The binder covers a helical face of the target, a DUF1993 domain-containing protein, along with the loops and short strand that border it. Exposed aromatic rings lie toward one end of this face, small polar side chains in the middle and basic ones toward the other end.

The target sequence is: MVLSWQDAFEILSTQSSKQTVNMPLSLYDTSIPVFIRGLTSLSHILTTAEKHASENSIPEVDIMEARLAPDMLPFQFQIWTICNTAKNSLVRLAGTESIPTADDQKTFKTMQERIKATIDILQAAGREQFEGAETKEVTMVIAKQERKFTGLSYLTTFAIPNFYFHVMAAYAILRMKGVPIGKGDYLAGGQS

The starting design, a 64-residue minibinder with three helices, is: MFLSEIQEPYLDLLEKGAMTADEVELFMEDLDEEQQGIDTEEEYEEYEEIVEMARERLRELREQ

All structures and binding effects described here come from computation, and only experiments could confirm them. Residues mentioned with numbers above 64 belong to the target, and the rest to the binder. Each trial modifies the incumbent, the best design up to that point.

Trial 1 swaps glutamate 29 to aspartate, aspartate 32 to asparagine and glutamate 48 to valine, and predicted binding is stronger. On helix 2, Asp29 stays against the target's Pro100 and adds a salt bridge to Lys87 and a hydrogen bond to Ser98. Position 32 trades its own salt bridge with Lys87 for a hydrogen bond. On helix 3, Val48 lays a nonpolar side chain against Trp80, where the glutamate only grazed Asp103. The effects cannot be separated, and all three swaps carry forward.

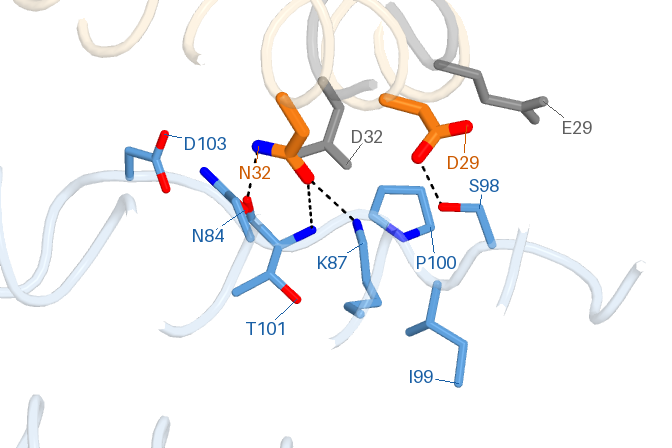
Aspartate 32 to asparagine and glutamate 29 to aspartate, with old side chains in gray, new ones in orange and target residues, including Lys87, Ser98 and Pro100, in blue. Only one of the repeated predictions is pictured each time, with dashes for its possible hydrogen bonds; a bond that most other predictions lack is treated as absent in the text.

Trial 2, glutamine 36 to glutamate, is predicted to strengthen binding. This helix 2 residue keeps its contacts with the target's Thr85 and Phe158, hydrogen bonds to Asn88 in place of Asn162, and takes over the Arg92 salt bridge from the binder's Glu33. Since the two side chains are nearly the same shape, the gain probably comes from placing a negative charge near the arginine. Glu36 is kept.

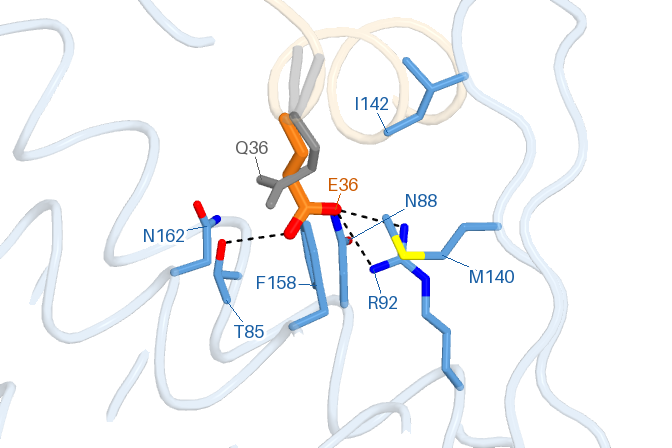
Glutamine 36 to glutamate, with target Thr85, Asn88, Arg92 and Phe158.

Trial 3 swaps asparagine 32 to histidine and ranks lower. Histidine still reaches the target's Asn84 and the Thr101 backbone, but lacks the asparagine's hydrogen bonds to Lys87 and Asp103. Nearby Asp29 also loses Lys87 and Ser98, suggesting that the bulkier ring disturbs a shared polar network. Asn32 stays.

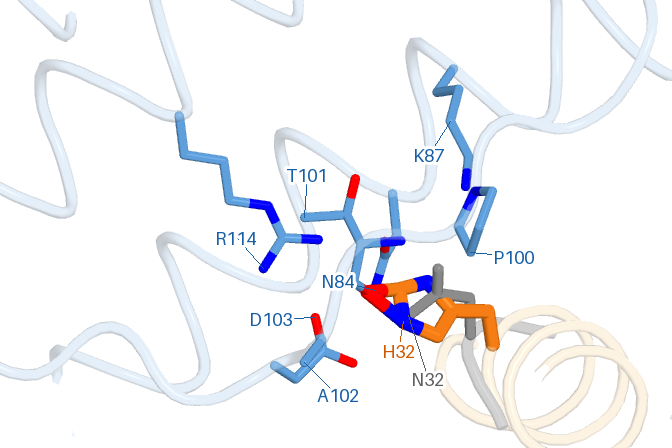
Asparagine 32 to histidine, with target Asn84, Lys87 and Thr101.

Trial 4 pairs glutamine 35 to asparagine with glutamate 41 to proline, and the design ranks higher. The shorter amide on helix 2 keeps its hydrogen bonds to the target's Thr81 and Asn84 and adds one to Asp103. Pro41 rests against Asp71 at the start of helix 3, where proline is generally tolerated, while the Arg67 salt bridge passes to the binder's Glu45. Elsewhere, the Ile6 backbone gains a hydrogen bond to Lys144. Either swap could be responsible, and both enter the incumbent.

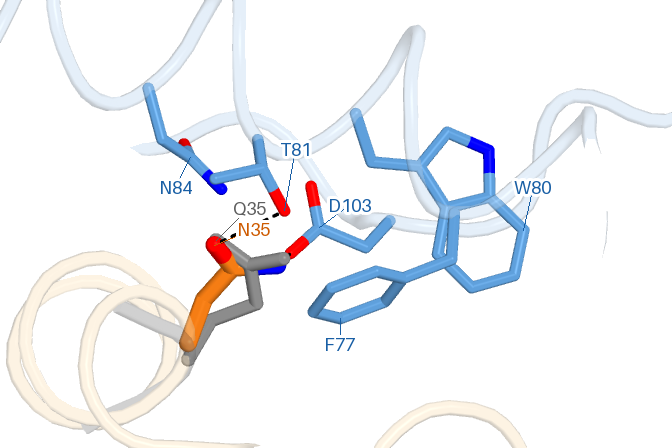
Glutamine 35 to asparagine, with target Phe77, Thr81, Asn84 and Asp103.

In trial 5, with glutamate 25 to asparagine and tyrosine 47 to arginine, predicted binding is much weaker. Position 25 only skims the target's Pro100 either way. Tyr47 on helix 3 lies against Asp103 and hydrogen bonds to it, whereas arginine finds no lasting partner despite its complementary charge. Losing the tyrosine is the likelier cause, though the binder's Ile6 also loses its contacts. Neither swap is kept.

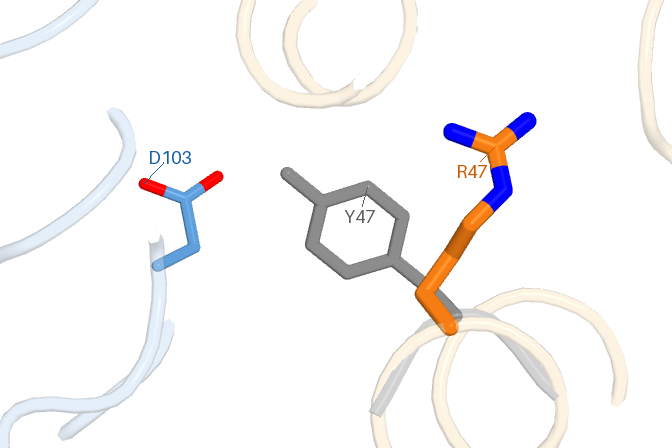
Tyrosine 47 to arginine, with target Asp103.

Trial 6 combines isoleucine 6 to alanine, glutamate 34 to arginine and glutamate 36 to aspartate, and ranks far lower. On helix 1, alanine gives up the isoleucine's packing against the target's Ala143 and Lys144. Arg34 loses the glutamate's hold on Ile142 and the Ala143 backbone. Asp36 still pairs with Arg92 but no longer reaches Thr85. These losses may add up, and the incumbent stands.

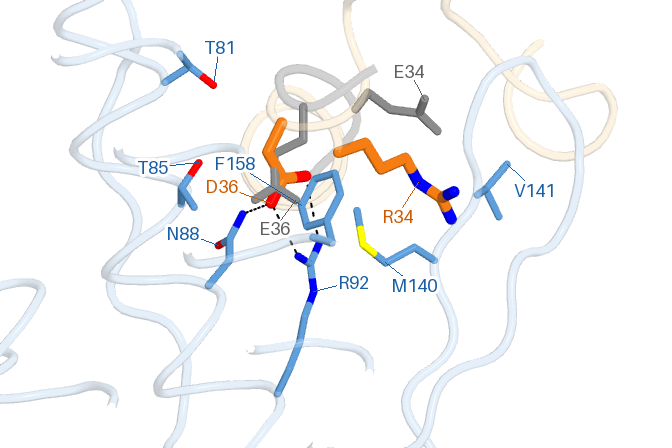
Glutamate 36 to aspartate and glutamate 34 to arginine, with target Thr85, Asn88, Arg92 and Val141.

Trial 7, glutamate 25 to leucine, leaves predicted binding about the same. Leucine settles against the target's Pro100, which the glutamate only brushed, but this nonpolar contact seems to add little by itself. The swap is not adopted.

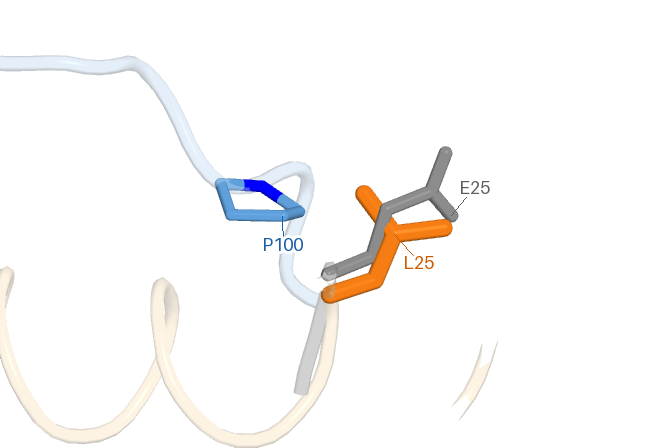
Glutamate 25 to leucine, with target Pro100.

Trial 8 swaps glutamate 34 to isoleucine, asparagine 35 to glutamine, proline 41 to lysine and arginine 55 to serine, and ranks about level with the incumbent. Position 34 lets go of the target's Ile142 and Ala143, position 35 loses Asp103, position 41 loosens from Asp71, and position 55 forfeits its salt bridge to Asp104. The contacts do not explain why this costs so little. The incumbent is unchanged.

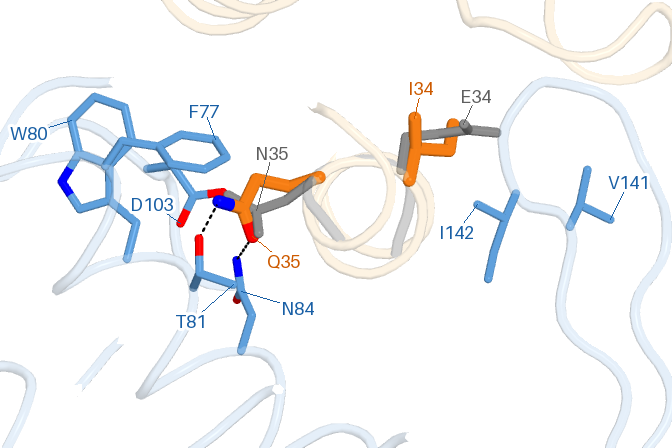
Asparagine 35 to glutamine and glutamate 34 to isoleucine, with target Thr81, Asn84, Asp103 and Ile142.

Trial 9 brings glutamate 25 to phenylalanine, glutamate 36 to lysine, threonine 40 to leucine and tyrosine 47 to glutamate, which together are predicted to weaken binding greatly. The complex cannot be modelled reliably, so the new contacts are unknown. The old ones suggest charge repulsion, since Lys36 would face the target's Arg92 and Glu47 would face Asp103. All four are discarded.

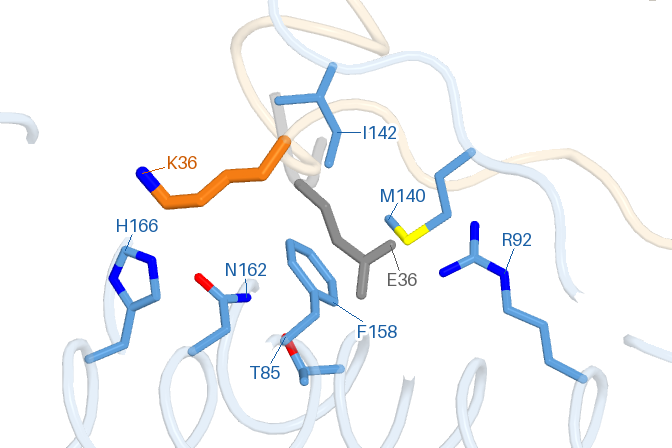
Glutamate 36 to lysine, with target Thr85, Arg92 and Phe158.

With glycine 37 to serine and valine 48 to asparagine, trial 10 ranks lower. Ser37 gains contact with the target's Ile142, but polar Asn48 largely withdraws from Trp80. Along the same helix, Glu45 loses Arg67 and Val51 loses Asp103. Valine against the indole ring may help seat helix 3, although the serine could share the blame. Neither swap carries forward.

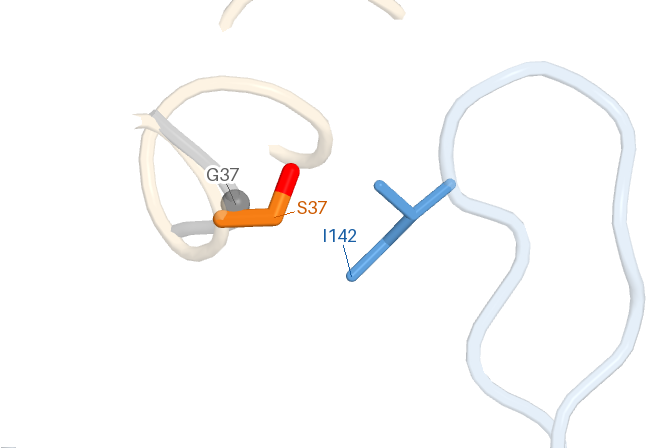
Glycine 37 to serine, with target Ile142.

Trial 11 swaps tyrosine 10 to glutamine, alanine 21 to glutamate, glutamate 25 to leucine and methionine 28 to isoleucine, and predicted binding is stronger. Positions 10 and 21 have no stable contact with the target before or after. Where methionine met only Ala102, Ile28 spans the target's Pro100, Thr101 and Ala102, and Leu25 joins it on Pro100. Because Leu25 alone made little difference in trial 7, broader packing by Ile28, perhaps with the leucine's help, is a plausible but unproven explanation. All four swaps enter the incumbent.

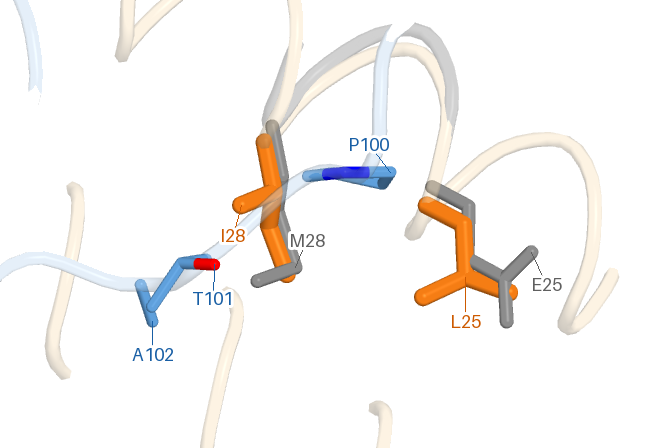
Methionine 28 to isoleucine and glutamate 25 to leucine, with target Pro100, Thr101 and Ala102.

Trial 12 tests asparagine 32 to glutamate, glutamate 34 to tyrosine, aspartate 39 to leucine and proline 41 to phenylalanine, and ranks far lower. Glu32 forms a salt bridge with the target's Lys87 but loses the hydrogen bonds to Asn84 and Asn88, while Leu25 and Ile28 leave Pro100. Tyr34 drops Ile142 and Ala143, and Leu39 in the loop finds no partner. The new packing of Phe41 against Arg67, Leu73 and Pro74 apparently cannot compensate, and the set is rejected.

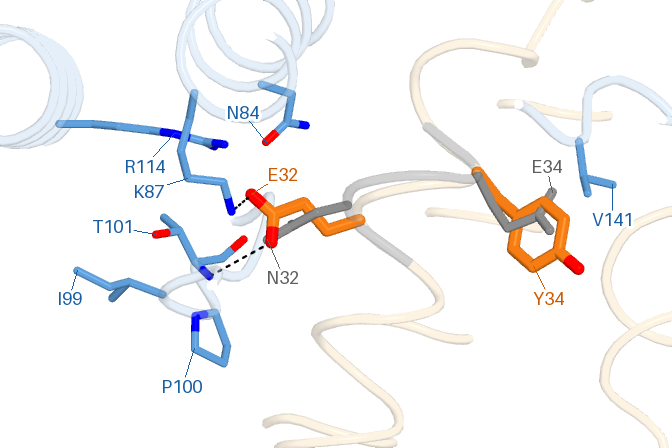
Asparagine 32 to glutamate and glutamate 34 to tyrosine, with target Asn84, Lys87, Thr101 and Val141.

In trial 13, glutamate 5 to asparagine, isoleucine 28 to valine, asparagine 32 to glutamine and isoleucine 38 to tyrosine are predicted to weaken binding sharply. Position 5 has little contact to lose. The smaller Val28 comes away from the target's Pro100 loop, Gln32 lacks the hydrogen bonds to Lys87 and Asn88, and loop residue 38 moves from Phe77 to Ala143. Any of these could contribute, and no swap is kept.

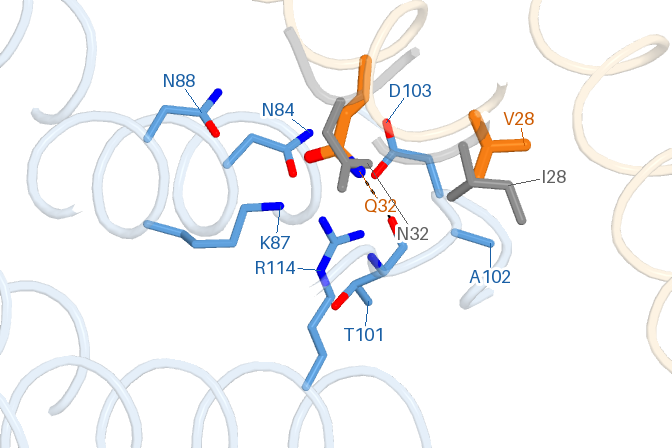
Asparagine 32 to glutamine and isoleucine 28 to valine, with target Asn84, Lys87, Asn88 and Ala102.

Trial 14 swaps asparagine 32 to lysine, aspartate 39 to glutamate, threonine 40 to aspartate and arginine 55 to tyrosine, and predicted binding is much weaker. No trustworthy bound structure emerges. Judging from the incumbent, Lys32 would put positive charge beside the target's Lys87, and Tyr55 could not keep the salt bridge to Asp104. The incumbent remains.

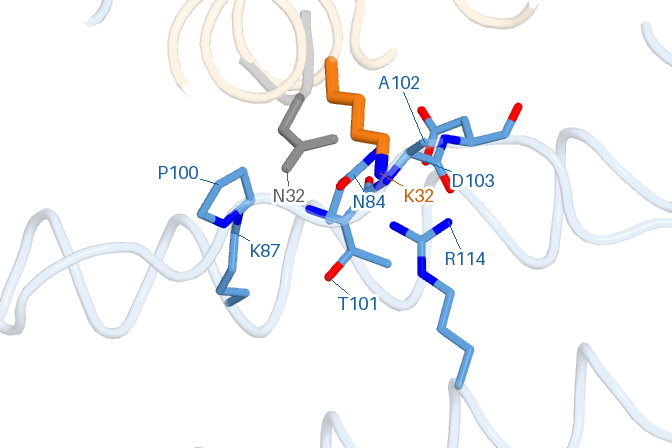
Asparagine 32 to lysine, superimposed on the earlier design's pose, with target Asn84, Lys87 and Thr101.

Trial 15, leucine 26 to glutamate, makes no appreciable difference to the ranking. Neither side chain at this helix 2 position engages the target, which probably explains the tolerance. Leu26 stays.

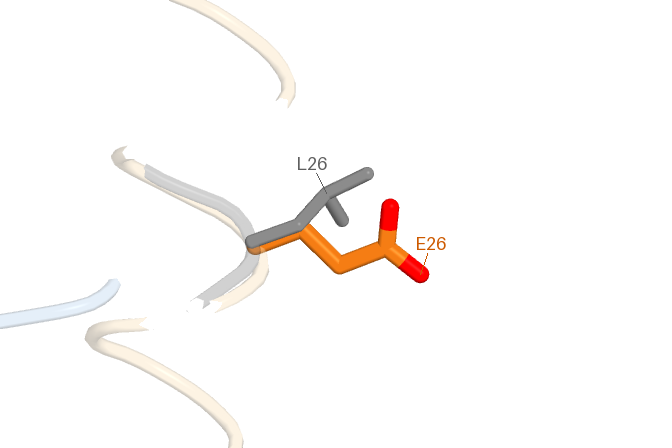
Leucine 26 to glutamate, with no target residue near enough to draw.

Trial 16 combines glutamate 5 to glutamine, leucine 25 to methionine, glutamate 36 to aspartate and valine 51 to proline, and ranks far lower. Position 5 remains peripheral and Met25 still meets the target's Pro100. Asp36 keeps Arg92 but loses the hydrogen bonds to Thr85 and Asn88, hinting, as in trial 6, that reach matters alongside charge. Pro51 touches Ala102 and Asp103, yet a proline inside helix 3 may distort it. None of these is retained.

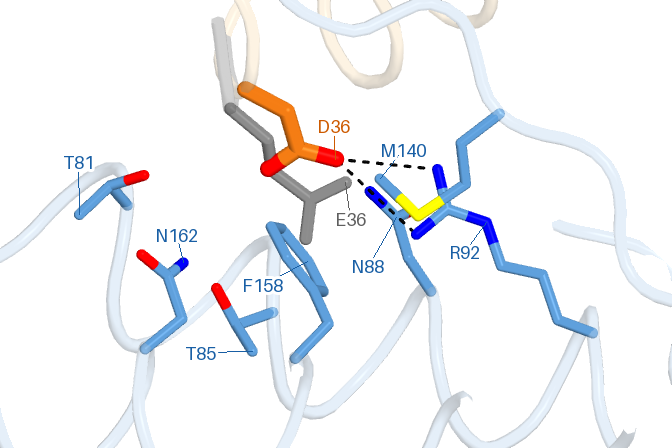
Glutamate 36 to aspartate, with target Thr85, Asn88, Arg92 and Phe158.

In trial 17, methionine 1 to glycine leaves predicted binding essentially unchanged. The binder's first residue makes no lasting contact with the target in either form, and Met1 stays.

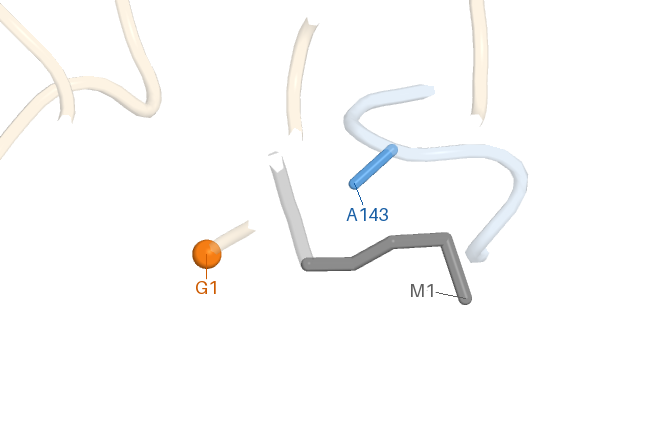
Methionine 1 to glycine, with target Ala143.

The best design is the one from trial 11, which also carries the swaps of trials 1, 2 and 4. It ranks far higher than the start, and its interface is predicted with confidence.

Its sequence is: MFLSEIQEPQLDLLEKGAMTEDEVLLFIDDLNEENEGIDTPEEYEEYVEIVEMARERLRELREQ

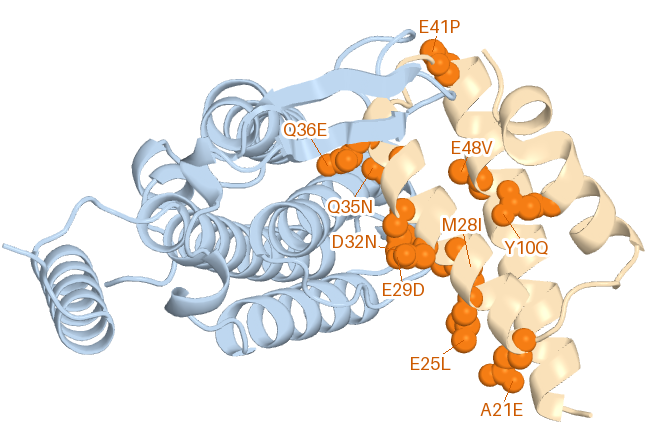
The whole final complex, with the target in pale blue, the binder in pale orange and side chains that differ from the start as orange spheres.

The predictions favor a binder whose helix 2 matches the target's polar face in both charge and side-chain length. That means Asp29 for Lys87 and Ser98, compact amides at 32 and 35 around Asn84, and Glu36 reaching Thr85, Asn88 and Arg92. Glu36 and Asn32 have the most direct support, from single swaps, while the other preferences are inferred from grouped swaps and modelled contacts. Around this center, the predictions favor nonpolar packing: Ile28 and Leu25 on the target's Pro100 loop, Ile38 on Phe77, Tyr44 across Phe77 and Trp80, and Val48 on Trp80. Tyr47 supplies a ring and a hydroxyl for Asp103. The outer contacts of Ile6, Glu34 and Arg55 look less essential, since trial 8 loses them at no clear cost.

The changes to avoid, mostly seen alongside other swaps in lower-ranking designs, are anything larger than asparagine at 32, a shorter or positive side chain at 36, a charged replacement for Tyr47, a polar residue at 48 and a proline in the middle of helix 3.